User: The target is a DUF7053 domain-containing protein from Magnaporthales: MQIIFRTTDSFQTSTEIKGVTRQRAIEVLHDHDFFINRDPNLESYVPEERPKGGLRQLPADAQAAAVGSTQCYAVTDRIPAKFARLLPGKATAVNRYQLTNMEDGLFACLKAALDVQSDRRIVIRGGSDGDDATVSLVLVHEVGVDCNKMLVNVFRGQFEEHWRRIHEALAEKMGGEVVKHSGGVL

The starting minibinder is: MSEEKREKVRRLRRALDDMIEEDKENGESDEDSDALKIIIFLLLEAVEKGEDVDEEIDSALKQID

Predicted complex (target, then binder):
């Protein structure tokens, strides 16, 4: 079935973090297990082979920054409570992740239920290598979504509800301190 | 809200309720039915919030028919 009124949307959030090196921050972003486990609805996940139709193509600048090969995962999520009563007999859905490490962060392609496509570019700006704790860095999370127009607000709401805690967990794993969150999903 | 739009909203709500009940009785549903139920639910929320979704309402009614 074709879902009518597809649209695209994009937004950006960021978090300033101090007390960590740029290298350590990027190492944390390359930890796929930790990244996938930031999903608040996660039941389980498994690595999977490259999809038959090929990998989703990255933007040229992300491809140029890529390090190593793209890894694919099947991620099983609990269906949000808001929709659970509409879907009797279904408790979970499977989403497909393609994670590509970059020199400066992580590129994540998500294909979810109801033909939702989302590209996420998560990069570290600034910071230094070494012990200079006074040099802060910024974790920048750029999000694009392509889906049915009615689903965009659901996507925005889910992301707005969780992104600060996700960034806080990343900062904690890095061993850093959050200074400030900026941006939002409007 | 016009009487015409009010009637369209009633048809969408009835269709949603019928689809949910039928799926419960059958114990399963297909992906197209699931998508339509979710979209109709979201449309009804949008109407309640006063959003302009007239074209989306008409499209959803056409798919039900």
């Amino acid at each position: 079935m074709q879902i009518i009124f597809r649209t695209t949307d994009s937004f950006q959030t960021s978090t300033e973090i101090k007390g960590v090196t740029r290298q350590r921050a990027i190492e944390v972003l390359h930890d796929h297990d930790f990244f996938i486990n930031r999903d608040p609805n996660l039941e389980s996940y498994v690595p999977e082979e490259r999809p038959k139709g090929g990998l989703r193509q990255l933007p040229a600048d992300a491809q140029a920054a890529a390090v190593g090969s793209t890894q694919c995962y099947a991620v099983t999520d609990r269906i949000p409570a808001k929709f659970a009563r509409l879907l009797p007999g279904k408790a979970t859905a499977v989403n497909r992740y393609q994670l590509t490490n970059m020199e400066d962060g992580l590129f994540a392609c998500l294909k979810a239920a109801l033909d939702v496509q989302s590209d996420r570019r998560i990069v570290i700006r600034g910071g230094s290598d070494g012990d200079d704790a006074t040099v802060s860095l910024v974790l920048v999370h750029e999000v694009g979504v392509d889906c049915n127009k009615m689903l965009v607000n659901v996507f925005r709401g889910q992301f707005e509800e969780h992104w600060r805690r996700i960034h806080e967990a990343l900062a904690e794993k890095m061993g850093g301190e959050v200074v400030k969150h900026s941006g939002g999903v409007l | 809200m016009s009487e015409e739009k009010r009637e369209k909203v009633r048809r969408l709500r009835r269709a949603l309720d019928d689809m949910i009940e039928e799926d419960k009785e059958n114990g399963e549903s297909d992906e197209d039915s699931d998508a339509l139920k979710i979209i109709i639910f979201l449309l009804l929320e949008a109407v309640e919030k006063g959003e302009d979704v007239d074209e989306e309402i008409d499209s959803a009614l056409k798919q039900i028919d």

Where do they meet?

Model: The binder's second helix lies against a hydrophobic target surface formed by F83, L86, L87, L114, M150, L151 and V154, with K82, K90 and K149 nearby. Its third helix meets the target's N-terminal segment. All structures and outcomes here are model predictions, so experiments might show different effects on binding.

User: What happens with D34→E/L42→E/E56→A in the binder?

Model: The modelled interface deteriorates sharply. E42 pairs with target K82 but gives up leucine's contacts with M150 and L151, and a charge probably suits that greasy patch poorly. A56 loses target F5 and the K149 salt bridge, while E34 keeps its partners.

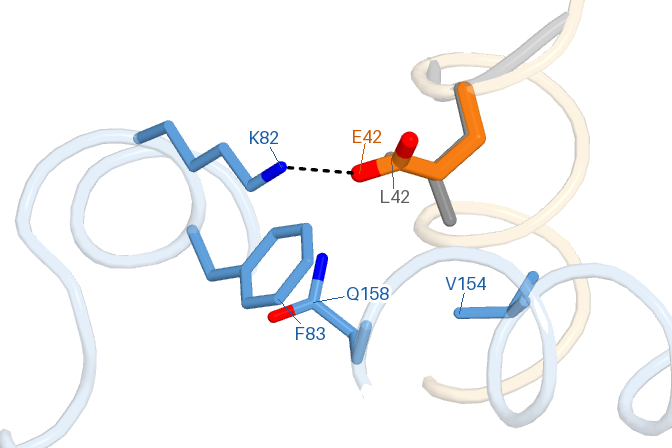
L42→E near target K82, F83 and V154, with the old binder overlaid on the new pose: old side chain gray, new orange, target residues blue. Only one of the repeated predictions is pictured each time, with dashes for its possible hydrogen bonds; the text counts only contacts that most of the models share.

User: And D34→N/A35→V/Q63→P?

Model: This design is expected to be a weaker binder. V35 reaches target L114, but neutral N34 cannot form the salt bridge to K90, and P63 leaves M1. Proline may also disturb the end of the third helix.

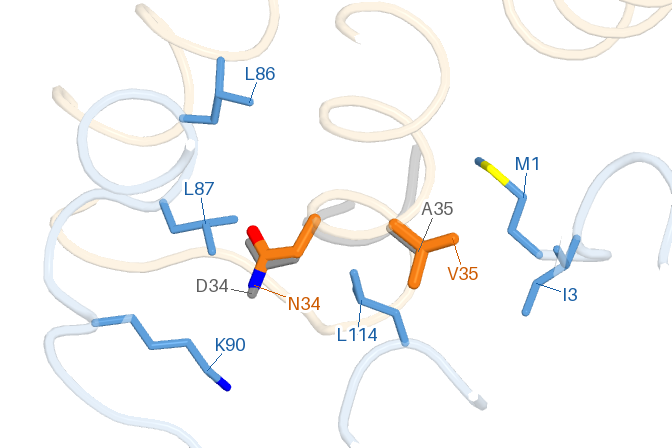
D34→N/A35→V with target L87, K90 and L114.

User: What about E45→D/E56→D?

Model: The modelled interface is essentially unchanged, so the parent sequence stays. Both acids get shorter. D56 still pairs with target K149, whereas D45 no longer reaches K82, suggesting that this second bridge is dispensable.

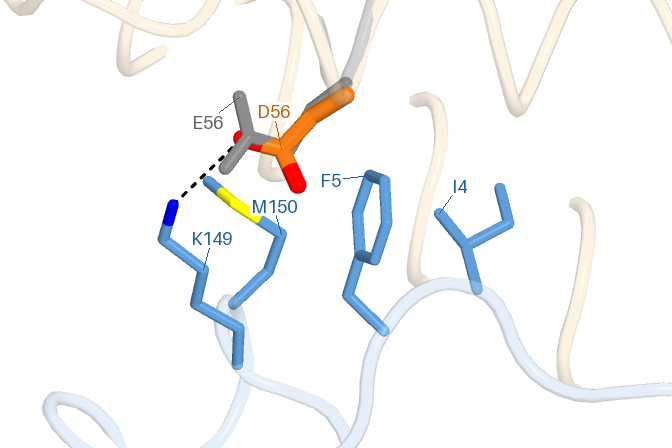
E56→D with target F5, K149 and M150.

User: How does L43→H/E56→R fare?

Model: It is expected to bind more weakly. H43 still touches target M150, though with a more polar side chain. R56 puts a positive charge beside target K149, plausibly turning attraction into repulsion.

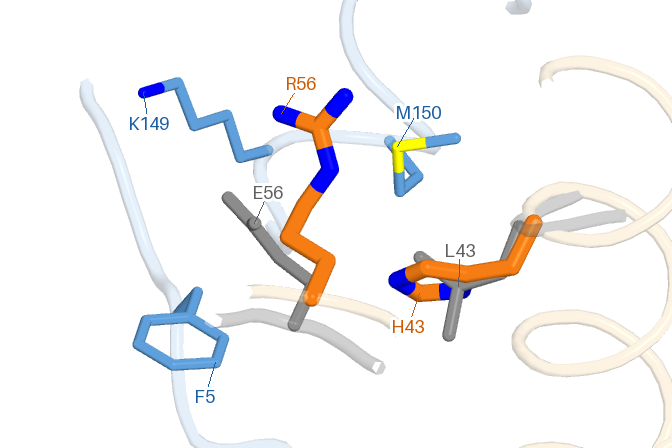
L43→H/E56→R with target F5, K149 and M150.

User: What does D30→L/E55→K/E56→K do?

Model: The modelled interface deteriorates greatly. L30, in the binder's loop, gains hydrophobic partners including target I79, L87 and L114. However, K55 leaves target F5, K56 faces the like-charged K149, and binder K24 and K37 lose their hold on P88 and L86. The new packing apparently cannot compensate.

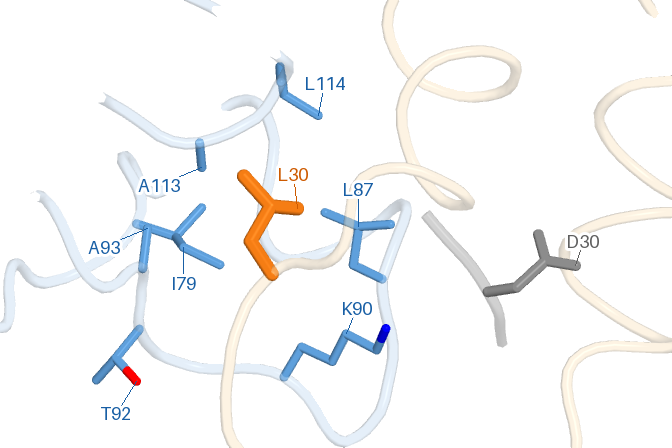
D30→L with target I79, L87 and L114, the old binder overlaid on the new pose.

User: And D23→F/E56→D?

Model: A weaker binder is expected. F23, in the first helix, finds no lasting partner. D56 keeps the bridge to target K149 but trades F5 for I4. Since D56 is tolerated alongside D45, the unpartnered aromatic ring may be the problem.

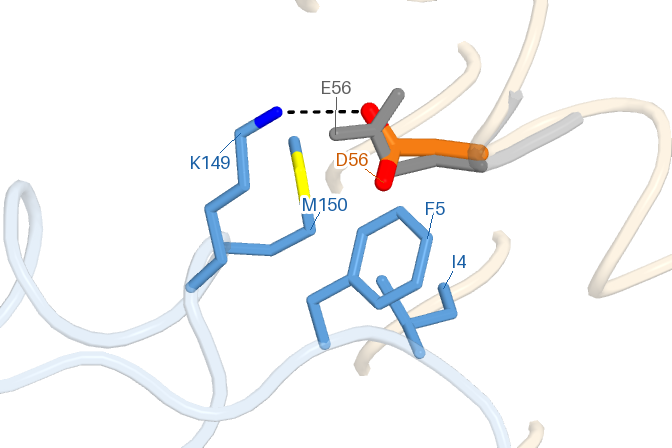
E56→D with target I4, F5 and K149.

User: What comes of D34→W/K37→M/I39→L?

Model: The modelled interface deteriorates. W34 spreads over target L87, K90, A113 and L114 but forfeits the salt bridge, and M37 cannot make lysine's hydrogen bond to the L86 backbone. L39 exchanges target I3 for L151. Added grease seems a poor substitute for those polar links.

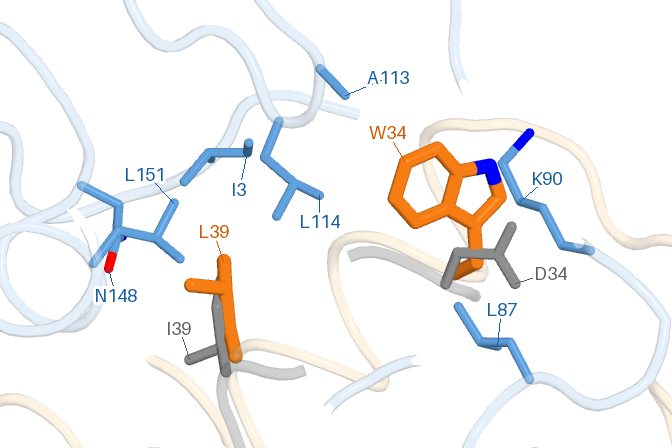
D34→W/I39→L with target L87, K90, L114 and L151.

User: How about S29→V/L36→F?

Model: Predicted binding is about the same, and neither mutation is kept. V29 loses a backbone hydrogen bond to target K90, and F36 gains no stable contact where leucine only grazes M1. Both positions appear peripheral.

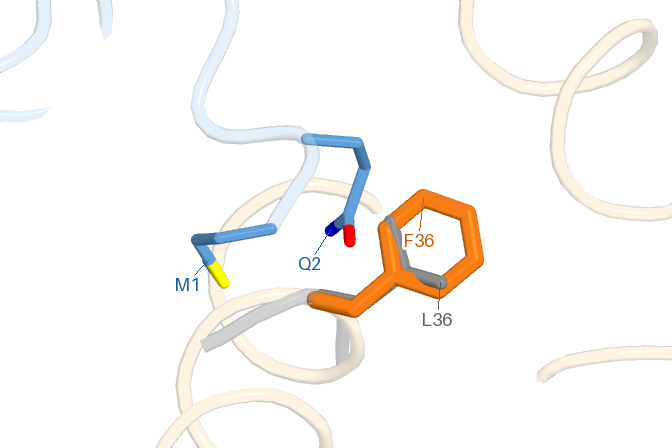
L36→F with target M1 and Q2.

User: And K37→W/E45→R?

Model: This is expected to be a much weaker binder, with no reliable placement on the target. New contacts are therefore unknown. Tryptophan replaces the lysine that bonds to target L86's backbone, and arginine reverses the charge that faces K82, so either could contribute.

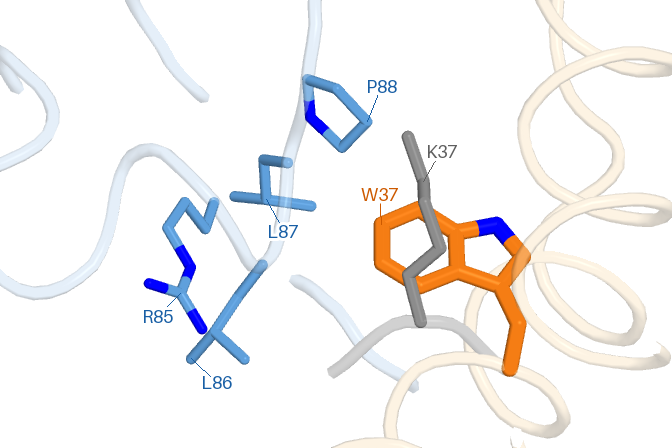
K37→W with target R85, L86, L87 and P88.

User: What about L16→I/E55→L/E56→D?

Model: The modelled interface deteriorates severely, and the binding mode is uncertain. In the parent sequence, L16 only brushes target L86, E55 rests on F5, and E56 meets F5 and K149. These contacts do not explain so large a loss.

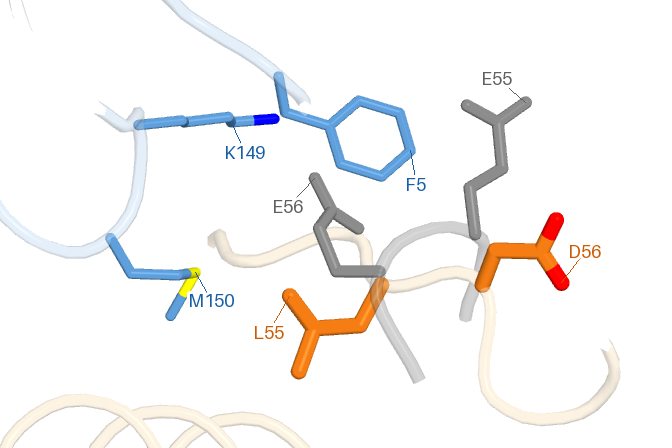
E55→L/E56→D overlaid on the earlier design's pose, with target F5, K149 and M150.

User: What follows from I20→A/L42→F?

Model: The design is expected to be a weaker binder. Small A20 nearly loses target L86. F42 keeps target F83 and V154 but, like glutamate, misses M150 and L151, hinting that shape matters here as well as hydrophobicity.

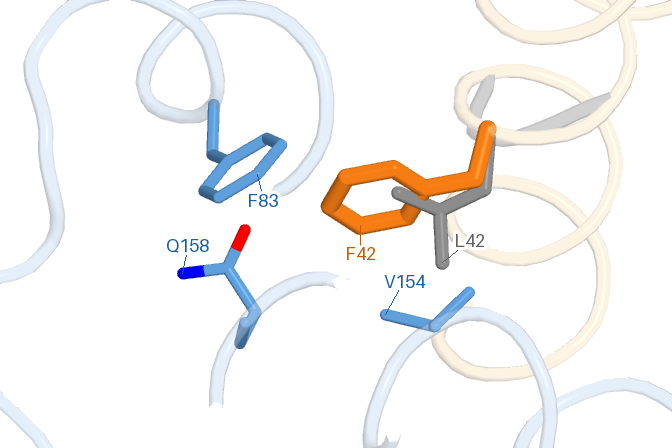
L42→F with target F83 and V154, the old binder overlaid on the new pose.

User: And L16→F/F41→K?

Model: Here the modelled interface deteriorates. F16 remains marginal to target L86. K41 keeps L86 but loses the ring's contacts with K82 and F83, and binder E45 also parts from K82. A positive side chain probably fits badly by this lysine and its hydrophobic neighbours.

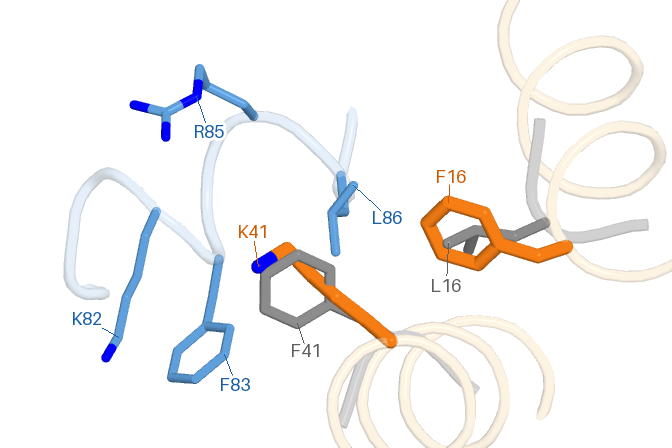
L16→F/F41→K with target K82, F83 and L86.

User: How does D32→E/L43→I do?

Model: The modelled interface improves, and this becomes the parent sequence. E32 still lies against target M1, though without the hydrogen bond to its backbone. I43 keeps a hydrophobic contact with target M150, and binder S59 gains I4. These small shifts do not clearly explain the gain.

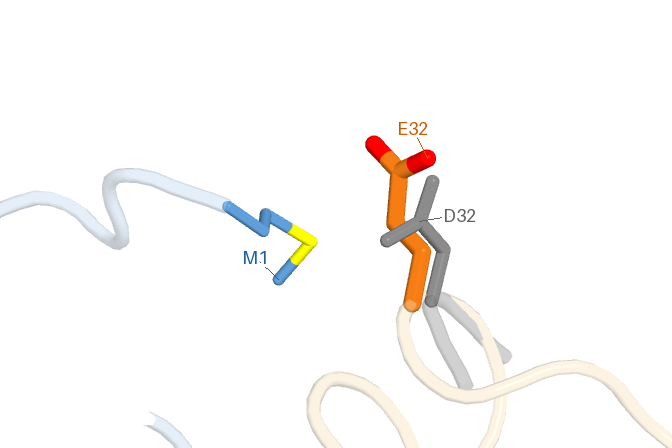
D32→E with target M1.

User: What about I20→V/E32→A?

Model: The modelled interface holds roughly level, and the parent sequence is retained. V20 is still large enough to reach target L86. A32 lets go of target M1, so that contact seems optional.

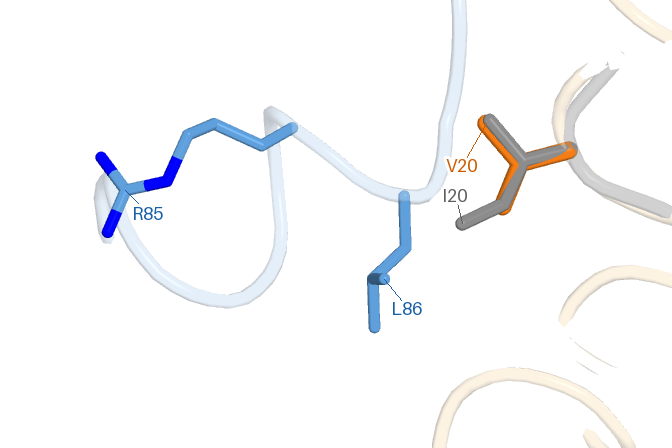
I20→V with target R85 and L86.

User: And E32→D/D34→L?

Model: Weaker binding is expected. D32 has no stable partner this time. L34 touches target L87 and K90 but cannot pair with the lysine's charge, and binder S29 loses its hydrogen bonds to K90 too.

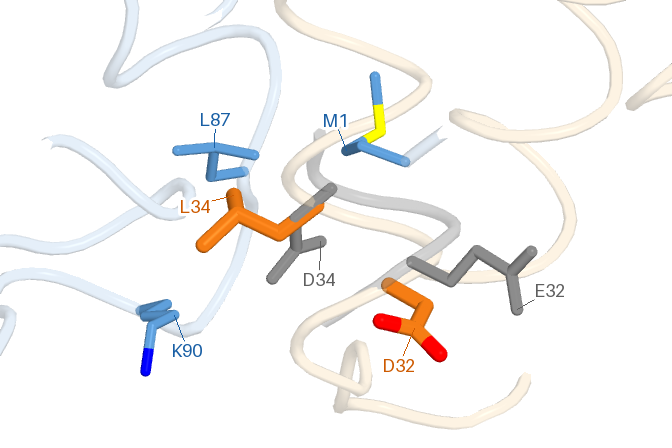
E32→D/D34→L with target M1, L87 and K90.

User: What does E31→W/D34→E give?

Model: The modelled interface deteriorates. W31 only skims target M1 and D115. E34 preserves the bridge to target K90, yet binder S29 loses its bonds there. Charge alone may not suffice at position 34, though the tryptophan could equally be responsible.

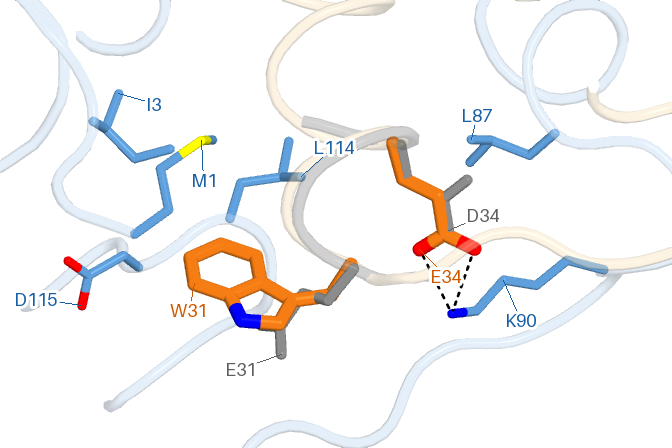
E31→W/D34→E with target M1, K90 and D115.

User: How about A35→L/I38→V/I39→V?

Model: This is expected to be a stronger binder and becomes the parent sequence. L35 reaches target I3 and L114, which alanine hardly touches. V38 retains target F83 and L114, while V39 keeps N148 and M150 but releases I3 and L151. Binder L42 gains L151, and E31 bonds to the D115 backbone. Redistributing bulk along the second helix may seat it better, though no single mutation can be credited.

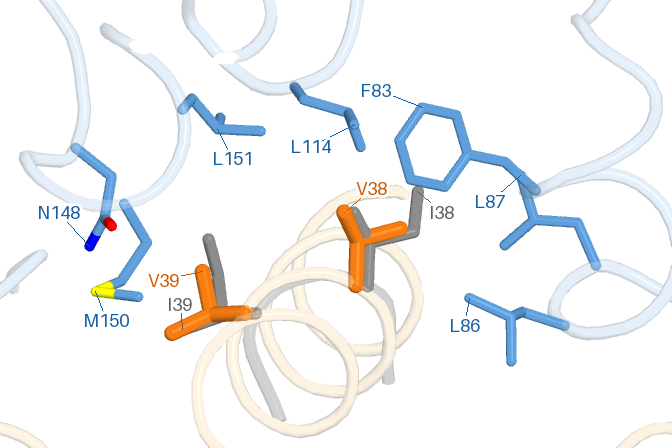
I38→V/I39→V with target F83, L114, N148 and M150.

User: And L35→N/A46→M/Q63→Y?

Model: The modelled interface deteriorates. Y63 engages target M1, Q2 and I3, while M46 stays at the fringe of M150. Polar N35 loses target I3, and binder E31 loses L114 and D115, which may outweigh the tyrosine's gains.

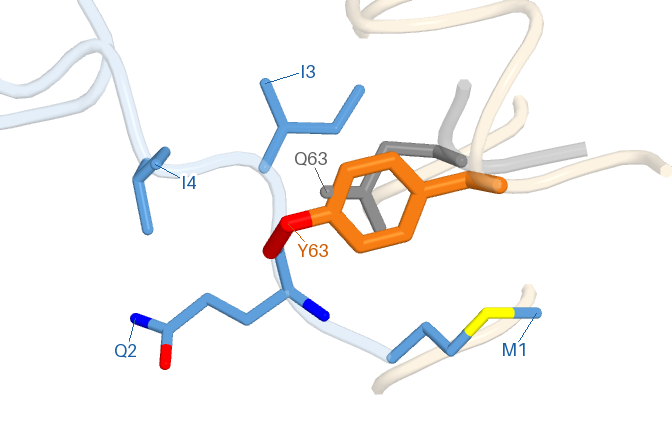
Q63→Y with target M1, Q2 and I3.

User: Which design comes out best?

Model: The one carrying D32→E/A35→L/I38→V/I39→V/L43→I, which has a confidently modelled interface and is expected to be a stronger binder than the start: MSEEKREKVRRLRRALDDMIEEDKENGESDEESDLLKVVIFLILEAVEKGEDVDEEIDSALKQID

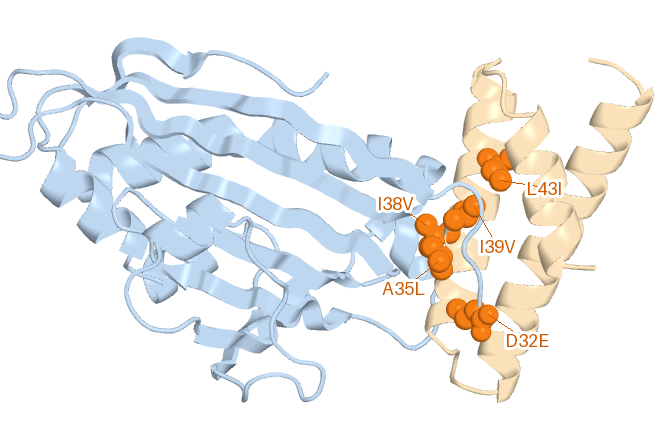
The final complex, target pale blue and binder pale orange, with side chains that differ from the start as orange spheres.

User: What does this target want from a binder?

Model: The predictions favor a hydrophobic face on the second helix: leucine at 35 against target I3 and L114, valines at 38 and 39 against F83 and M150 respectively, and isoleucine at 43 on M150. At its centre, binder F41 covers target K82, F83 and L86, and L42 sits among F83, M150, L151 and V154.

Around that face, they favor aspartate at 34 for target K90, an acid at 56 for K149, and lysine at 37 for the L86 backbone. Binder positions 29, 32 and 36 look more forgiving.

They disfavor charges at 41 and 42, a ring at 42, positive residues facing target K149, and trading the polar links at 34 and 37 for hydrophobic bulk. Because every design combines mutations, each of these preferences remains an inference.